Editing a minibinder against a YadA-like protein

The binder covers a largely nonpolar surface on the YadA-like family protein of Fusobacterium gastrosuis, where neighbouring strands display alanine, valine, isoleucine and leucine, bordered by loops. The starting design has 65 residues and lays its first two helices across these strands.

Target sequence: PEGVDSEKNPEKVVSITNKGVSAGGNKITNVAPGTEPNDAVNVSQLKGVEQNINNRMGDLDSKVNRGLAGAAALSGIEFMDIGINQATIAAAVGGYKGTHAVAVGMQAAPTENTRVNAKISLTPGARTESLYSVGAAYRFNWK

Starting binder sequence: SELEEAAKELTQIAYDMFKSMLEANGYSLSEEDKKDFLEPLIKAIKDAMKENGEEFDGDPDDYLN

A model of the two together, with the target as the first chain:
Amino acid sequence: PEGVDSEKNPEKVVSITNKGVSAGGNKITNVAPGTEPNDAVNVSQLKGVEQNINNRMGDLDSKVNRGLAGAAALSGIEFMDIGINQATIAAAVGGYKGTHAVAVGMQAAPTENTRVNAKISLTPGARTESLYSVGAAYRFNWK
Amino acid sequence: SELEEAAKELTQIAYDMFKSMLEANGYSLSEEDKKDFLEPLIKAIKDAMKENGEEFDGDPDDYLN
Repeated sequence: PEGVDSEKNPEKVVSITNKGVSAGGNKITNVAPGTEPNDAVNVSQLKGVEQNINNRMGDLDSKVNRGLAGAAALSGIEFMDIGINQATIAAAVGGYKGTHAVAVGMQAAPTENTRVNAKISLTPGARTESLYSVGAAYRFNWK
Repeated sequence: SELEEAAKELTQIAYDMFKSMLEANGYSLSEEDKKDFLEPLIKAIKDAMKENGEEFDGDPDDYLN
């Protein structure tokens, strides 16, 4: 390691010894892409991994946005009052971060004091996401 | 729009579920029964999308074939 005083700046010494390899703070260039478990990797391999991870994170973010928009649409459904032998249909649109979903639902009244419903939403995108719910409500007198 | 296409798909899914449930319980659906389900469904979707500034050109006849 020419031009470096090893006693004053040991971390700047370039060396290959039985204790390992030091680049002395310099770049290691002309590194072929590693292929075996104990090979070194180069920057182009790391950037490839980074790009793959960033793409996958973007895909996940889009899926979450579509799911949350669908949930917003489901929660926007409100049903009209109905009696026995009646059913009602409702729809809503929901949104999250610029993603929008549409939902529909139906409710029926099996008895005067019960309601049952089912809902489904669709959120468009690279993959259309669907959500569903079913529910029941019971009315009782407090006394 | 993407939302309109989703609304068309949702209409188809809801209609298919309606048909399947009634036919599984022994009901035979007339064309009038099918329209009586589709018209309020499509109107509800149109109204909800219009409040969001979107148009939906759903037509019961698109689902009756």

All structures and outcomes here are computed, with no experimental measurement behind them. Every edit is to the binder, and each design is compared with the working design, meaning the best so far.

Which direction does affinity for the target move with Leu3Thr, Glu9Trp and Ala44Leu?

Prediction: Sharply downward. Binder Leu3 originally rests on target His100, Ala101 and Val102, Glu9 meets target Leu122, and Ala44 grazes target Ile89 to Ala91. The edited binder has no reliable placement. Threonine may cover too little nonpolar surface, or the two larger side chains may crowd the interface.

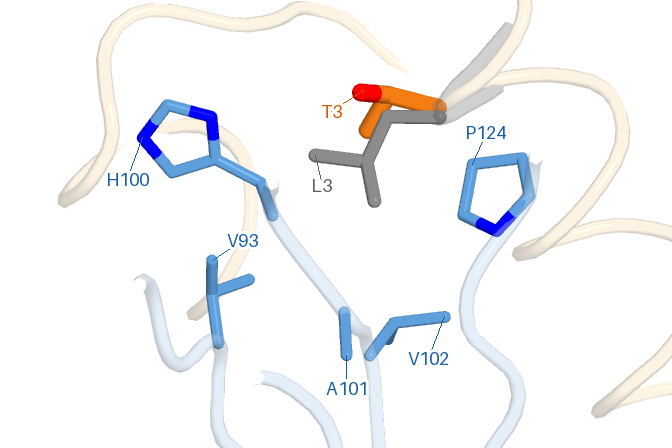
Leu3Thr, overlaid on the earlier pose, with the old side chain gray, the new one orange, and target residues including His100 and Val102 blue. Throughout, dashed lines are the polar contacts of just the one model drawn; the discussion ignores those that don't recur across predictions.

In your opinion, do Glu9Arg and Ala48Val push affinity up or down?

Prediction: Down. Binder Glu9 lies against target Leu122, and Ala48 against target Ala91 and Ala92; the new contacts are uncertain. Alanine facing alanines lets a helix approach closely, which branched valine could hinder, although the charge reversal may also matter.

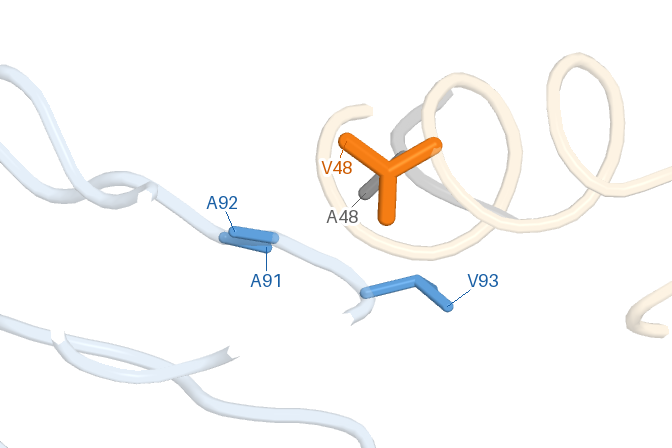
Ala48Val beside target Ala91, Ala92 and Val93.

Any binding penalty from Ala6Val and Leu10Trp?

Prediction: Yes, a large one. Binder Ala6 touches target Pro124, while Leu10 sits among target Val102, Ala103, Val104, Ile120 and Leu122. No dependable bound structure emerges after the edits. Tryptophan is plausibly too bulky for a patch that leucine already fills.

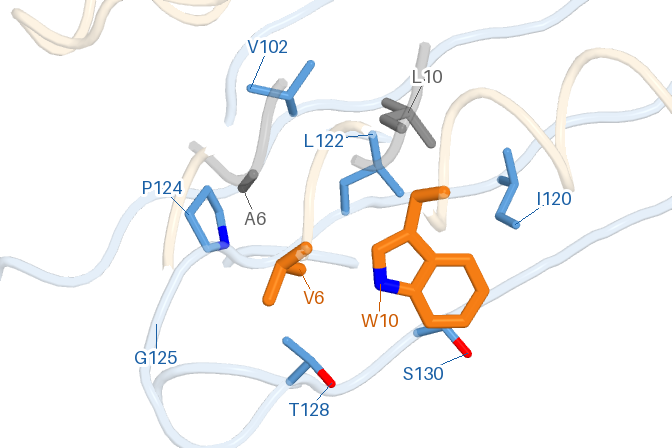
Leu10Trp and Ala6Val with target Val102, Ile120, Leu122 and Pro124.

Are Glu2Leu and Ala6Arg likely to be harmful to binding?

Prediction: Yes, likely very harmful. Both original binder residues lean on target Pro124, and the new design cannot be placed with confidence. A long, charged arginine may fit poorly beside that nonpolar ring, but its effect is not isolated.

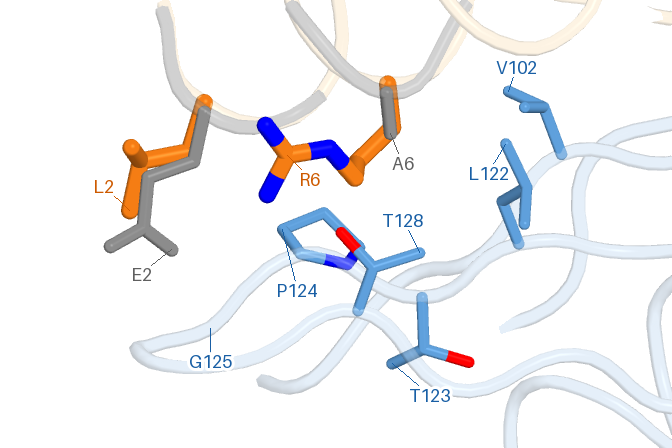
Ala6Arg and Glu2Leu near target Leu122 and Pro124.

Which way does affinity move with Glu2Gln and Ala6Ser?

Prediction: Nowhere; it stays about level. Both binder positions touch target Pro124 before and after. Glutamine is about the size of glutamate and serine adds only a hydroxyl, which probably preserves the fit. These edits are not carried forward.

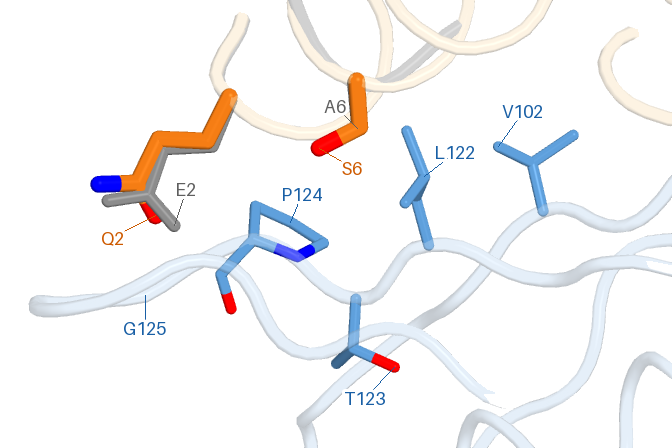
Ala6Ser and Glu2Gln near target Leu122 and Pro124.

Would you say Ala6Met and Leu41Phe push affinity up or down?

Prediction: Far down. Binder Ala6 starts against target Pro124, and Leu41 against target Ile89 and Val104. With both enlarged, the binding arrangement becomes uncertain. Both replacements are hydrophobic, which suggests that matching the surface's chemistry is not enough when the shape changes.

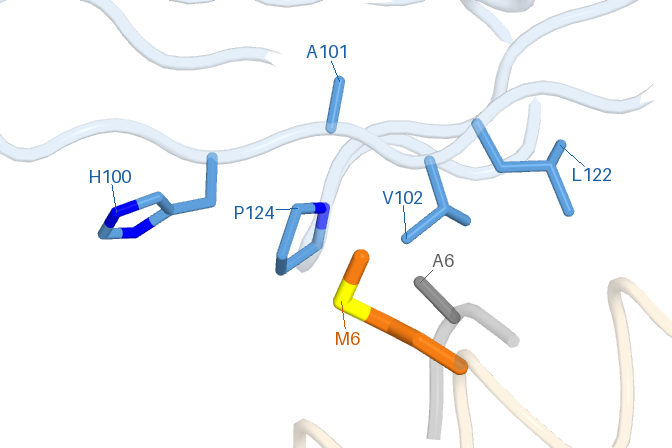
Ala6Met with target Val102, Leu122 and Pro124.

Any binding penalty from Glu9Ser and Ala48Phe?

Prediction: Yes, a heavy one. Binder Glu9 normally meets target Leu122, and Ala48 meets target Ala91 and Ala92, but this design yields no trustworthy complex. Phenylalanine could wedge the second helix away from the strand, while serine offers less reach than glutamate.

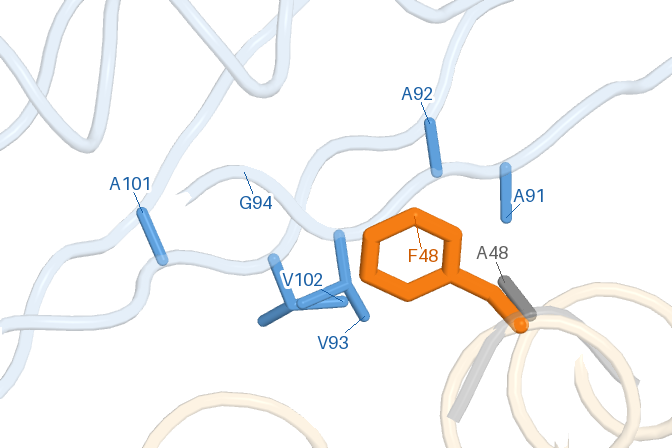
Ala48Phe, overlaid on the earlier pose, near target Ala91, Ala92 and Val93.

Are Leu10Trp and Ala48Trp likely to harm binding?

Prediction: Yes, likely severely. Large indole rings replace binder Leu10, in the patch around target Val102 and Ile120, and Ala48, opposite target Ala91 and Ala92. The new contacts cannot be established, though crowding at either site is a reasonable inference. The starting sequence remains the working design.

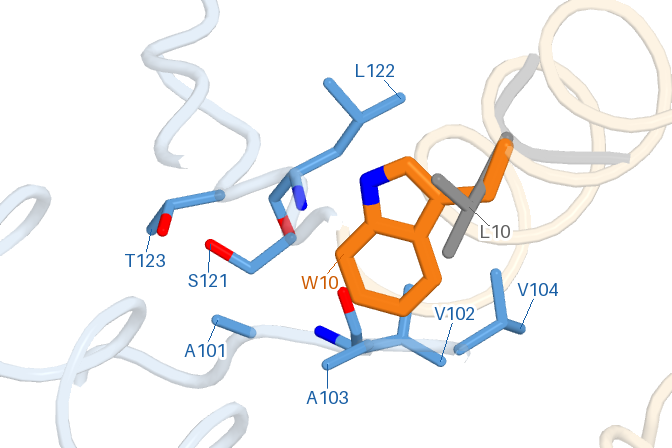
Leu10Trp, overlaid on the earlier pose, near target Val102, Val104 and Leu122.

Which direction does affinity move with Pro40Gln and Leu41Val?

Prediction: Strongly upward. Binder Pro40 has no stable target contact, whereas Gln40 brushes target Ile89. Val41 keeps leucine's contact with target Ile89 but gives up Val104. On the first helix, Leu3 gains target Pro124, Leu10 gains target Ser121, and Ile13 gains target Ile120.

Removing proline may regularize the second helix, and a shorter side chain may let the binder settle closer. Neither edit can claim the gain alone, and both enter the working design.

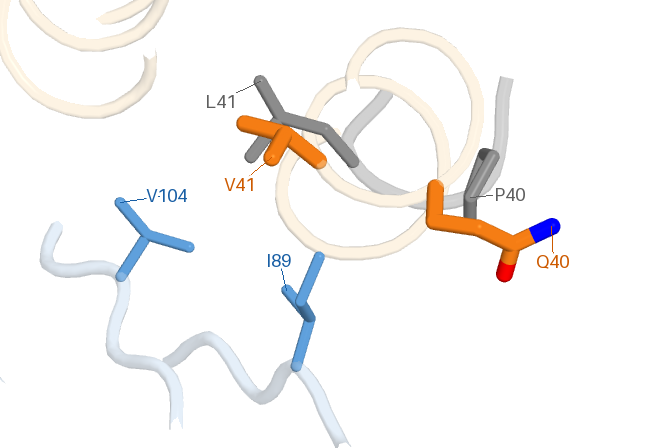
Leu41Val and Pro40Gln with target Ile89 and Val104.

In your view, do Leu22Met, Asp36Glu and Gly58Ala push affinity up or down?

Prediction: Down, by a lot. Binder Leu22 rests on target Met106, while Met22 finds no lasting partner. Positions 36 and 58 make no steady target contact in either form. Binder Leu10 also loses target Ser121, and Met17 loses target Ala118 and Lys119, suggesting a more loosely seated first helix.

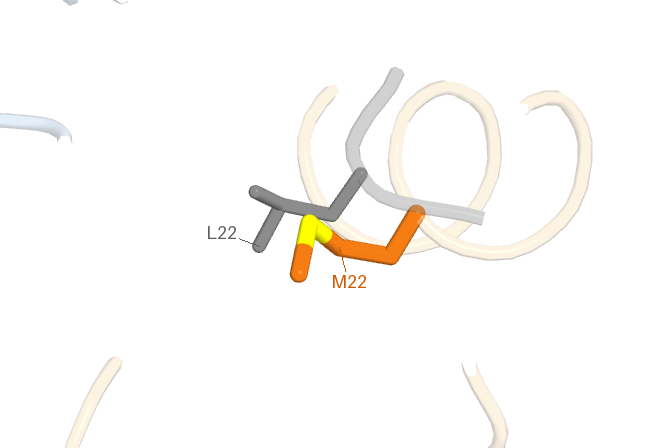
Leu22Met, with the old binder overlaid on the new pose and no target residue near enough to draw.

Any binding penalty from Ala14Met and Leu22Met?

Prediction: Yes, a penalty. Binder Ala14 only grazes target Val104 and Ile120, whereas Met14 presses against Val104, Gly105 and Met106. However, position 22 again leaves target Met106, and binder Leu10, Ile13 and Met17 lose target Ser121, Ile120 and Lys119, respectively. The local gain apparently fails to offset losses along the helix.

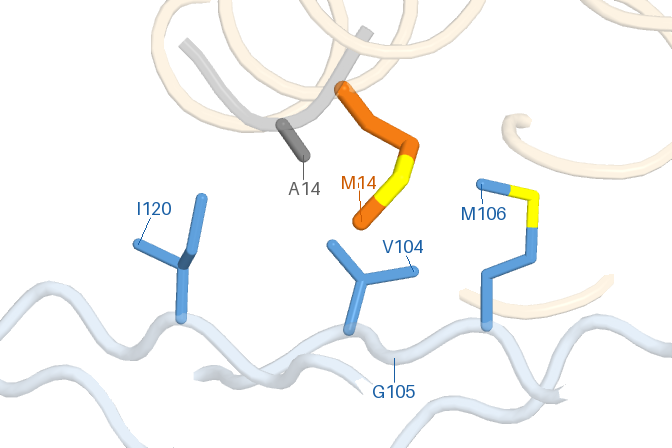
Ala14Met with target Val104, Gly105, Met106 and Ile120.

Are Tyr27Trp and Ala44Met likely to be harmful to binding?

Prediction: Yes, likely very harmful. Tyr27, in a binder loop, lies against target Ala108 and Pro110 and hydrogen bonds to the backbone of target Ala109. Binder Ala44 skims target Ile89 to Ala91. The new placement is unreliable, but tryptophan lacks tyrosine's hydroxyl, and methionine may need more room than the strand allows.

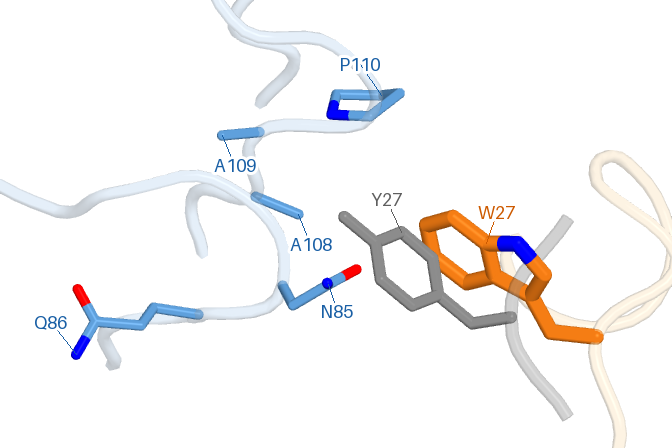
Tyr27Trp, overlaid on the earlier pose, near target Ala108, Ala109 and Pro110.

Which way does affinity move with Glu9Arg, Phe18Leu and Leu22Phe?

Prediction: Steeply downward. In the working design, Phe18 spans target Val104, Gly105, Met106 and Ala118, Glu9 meets target Leu122, and Leu22 meets target Met106. No convincing complex follows the edits. A flat ring may suit the space above target Gly105 better than leucine does, though any of the edits could contribute.

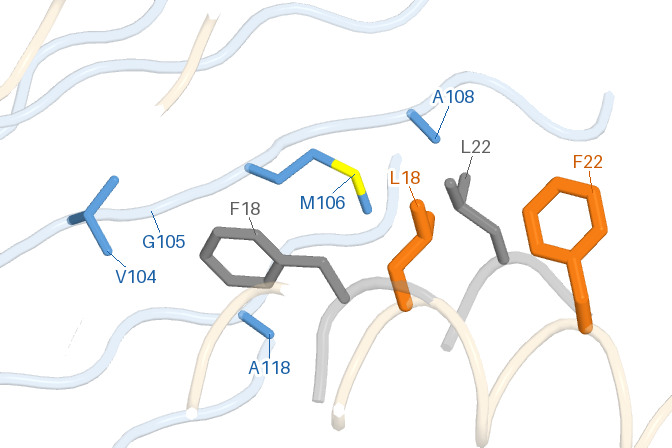
Phe18Leu and Leu22Phe, overlaid on the earlier pose, near target Gly105, Met106 and Ala118.

Would you expect Leu10Asp and Val41Ala to push affinity up or down?

Prediction: Far down. Binder Asp10 retains target Val102 and Leu122 but loses leucine's contacts with Ala103, Val104, Ile120 and Ser121. Ala41 still touches target Ile89. Aspartate is the likelier cause, since it is shorter and brings a charge into a nonpolar patch.

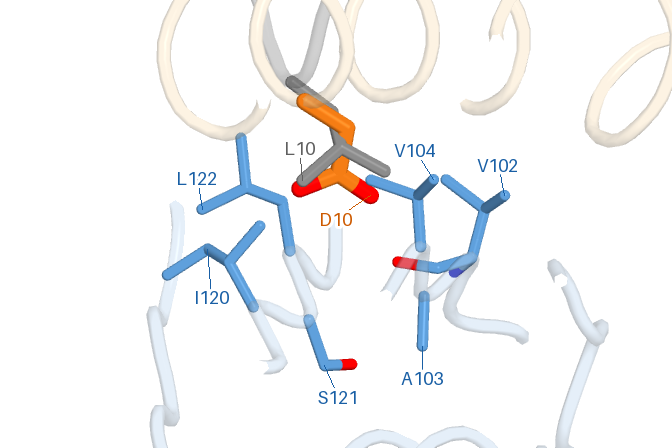
Leu10Asp among target Val102, Val104, Ile120 and Leu122.

Any binding penalty from Glu2Tyr and Ala6Val?

Prediction: Essentially none, and no bonus either. Both binder positions keep target Pro124, and Val6 adds target Leu122. Tolerance of valine here points toward tryptophan as the trouble in the earlier Ala6Val and Leu10Trp pair, although the working design has since changed. Neither edit is kept.

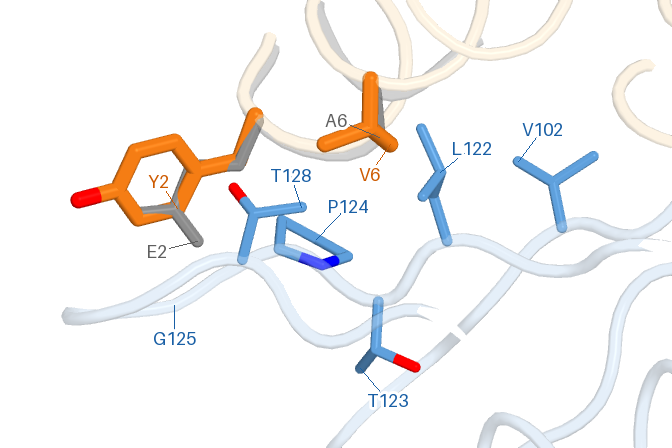
Ala6Val and Glu2Tyr near target Leu122 and Pro124.

Are Ala7Leu and Phe18Ile likely to harm binding?

Prediction: Yes, likely a great deal. Binder Ala7 lightly touches target Val102, and Phe18 covers target Val104 to Met106 and Ala118. Where the edited binder sits is unclear. Losing the aromatic ring may again be costly, and leucine at position 7 could add crowding.

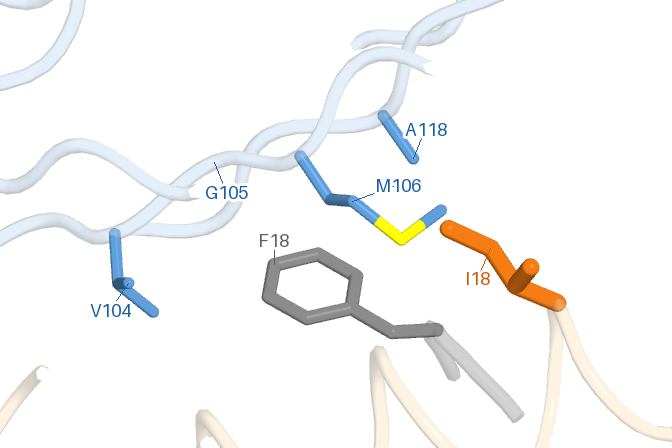
Phe18Ile, overlaid on the earlier pose, near target Val104, Gly105, Met106 and Ala118.

Which direction does affinity move with Ile13Arg and Ala14Gly?

Prediction: Upward. Binder Arg13 keeps isoleucine's contact with target Ile120 and adds a hydrogen bond to target Ser130. Gly14, like alanine, grazes target Val104 and Ile120, while binder Tyr27 loses target Pro110. Arginine plausibly helps by combining a nonpolar stem with a polar tip, though glycine's share is unknown. Both edits join the working design.

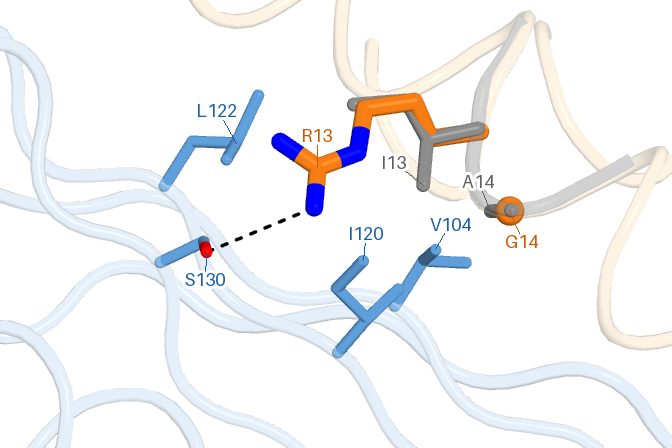
Ile13Arg and Ala14Gly with target Val104, Ile120, Leu122 and Ser130.

In your opinion, do Glu23Lys, Asn52His and Pro60Val push affinity up or down?

Prediction: Up. Binder Asn52 touches target Val93, and His52 reaches both Val93 and His100, perhaps because its ring offers a broader surface. Positions 23 and 60 have no persistent target contact before or after, so contacts do not explain any part they play. All three edits are kept.

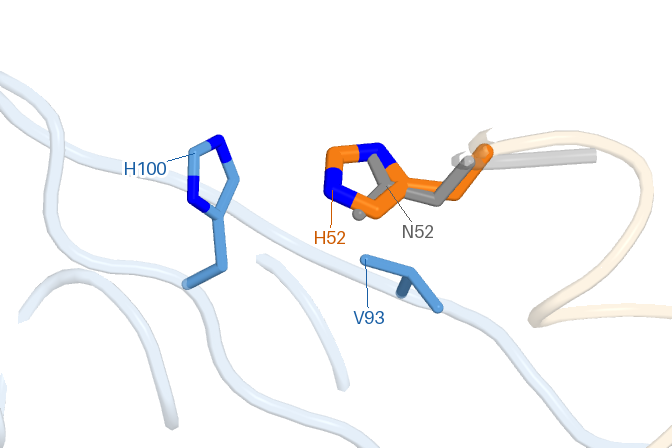
Asn52His beside target Val93 and His100.

This working design is the best overall, carrying Ile13Arg, Ala14Gly, Glu23Lys, Pro40Gln, Leu41Val, Asn52His and Pro60Val. It is predicted to bind far better than the start, with a confidently modelled interface.

Final binder sequence: SELEEAAKELTQRGYDMFKSMLKANGYSLSEEDKKDFLEQVIKAIKDAMKEHGEEFDGDVDDYLN

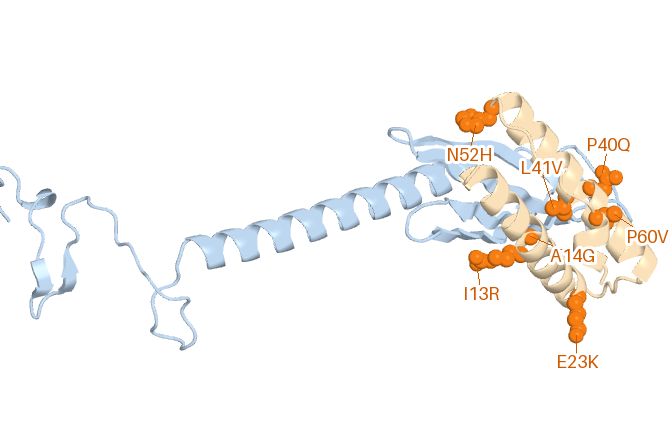
The whole final complex, with the target pale blue, the binder pale orange, and side chains that differ from the start as orange spheres.

The predictions favor a closely fitted hydrophobic face on the binder's first helix: Leu3 by target His100 to Val102, Leu10 among target Val102, Val104, Ile120 and Leu122, Phe18 over target Gly105, Met17 and Met21 by target Ala118, and Leu22 on target Met106. On the second helix, Phe37, Val41 and Ile45 extend that face, with small alanines at 44 and 48 opposite target Ile89 to Ala92.

They also favor Arg13 reaching target Ser130 alongside a tiny residue at 14, His52 beside target His100, and Gln40 paired with Val41, each supported only as part of a group of edits. Binder position 2 accepts glutamine or tyrosine, and position 6 accepts serine or valine. With the same caution about grouped edits, the predictions argue against long or bulky side chains at 6, 44 and 48, tryptophan or aspartate at 10, and replacing Phe18 or Leu22.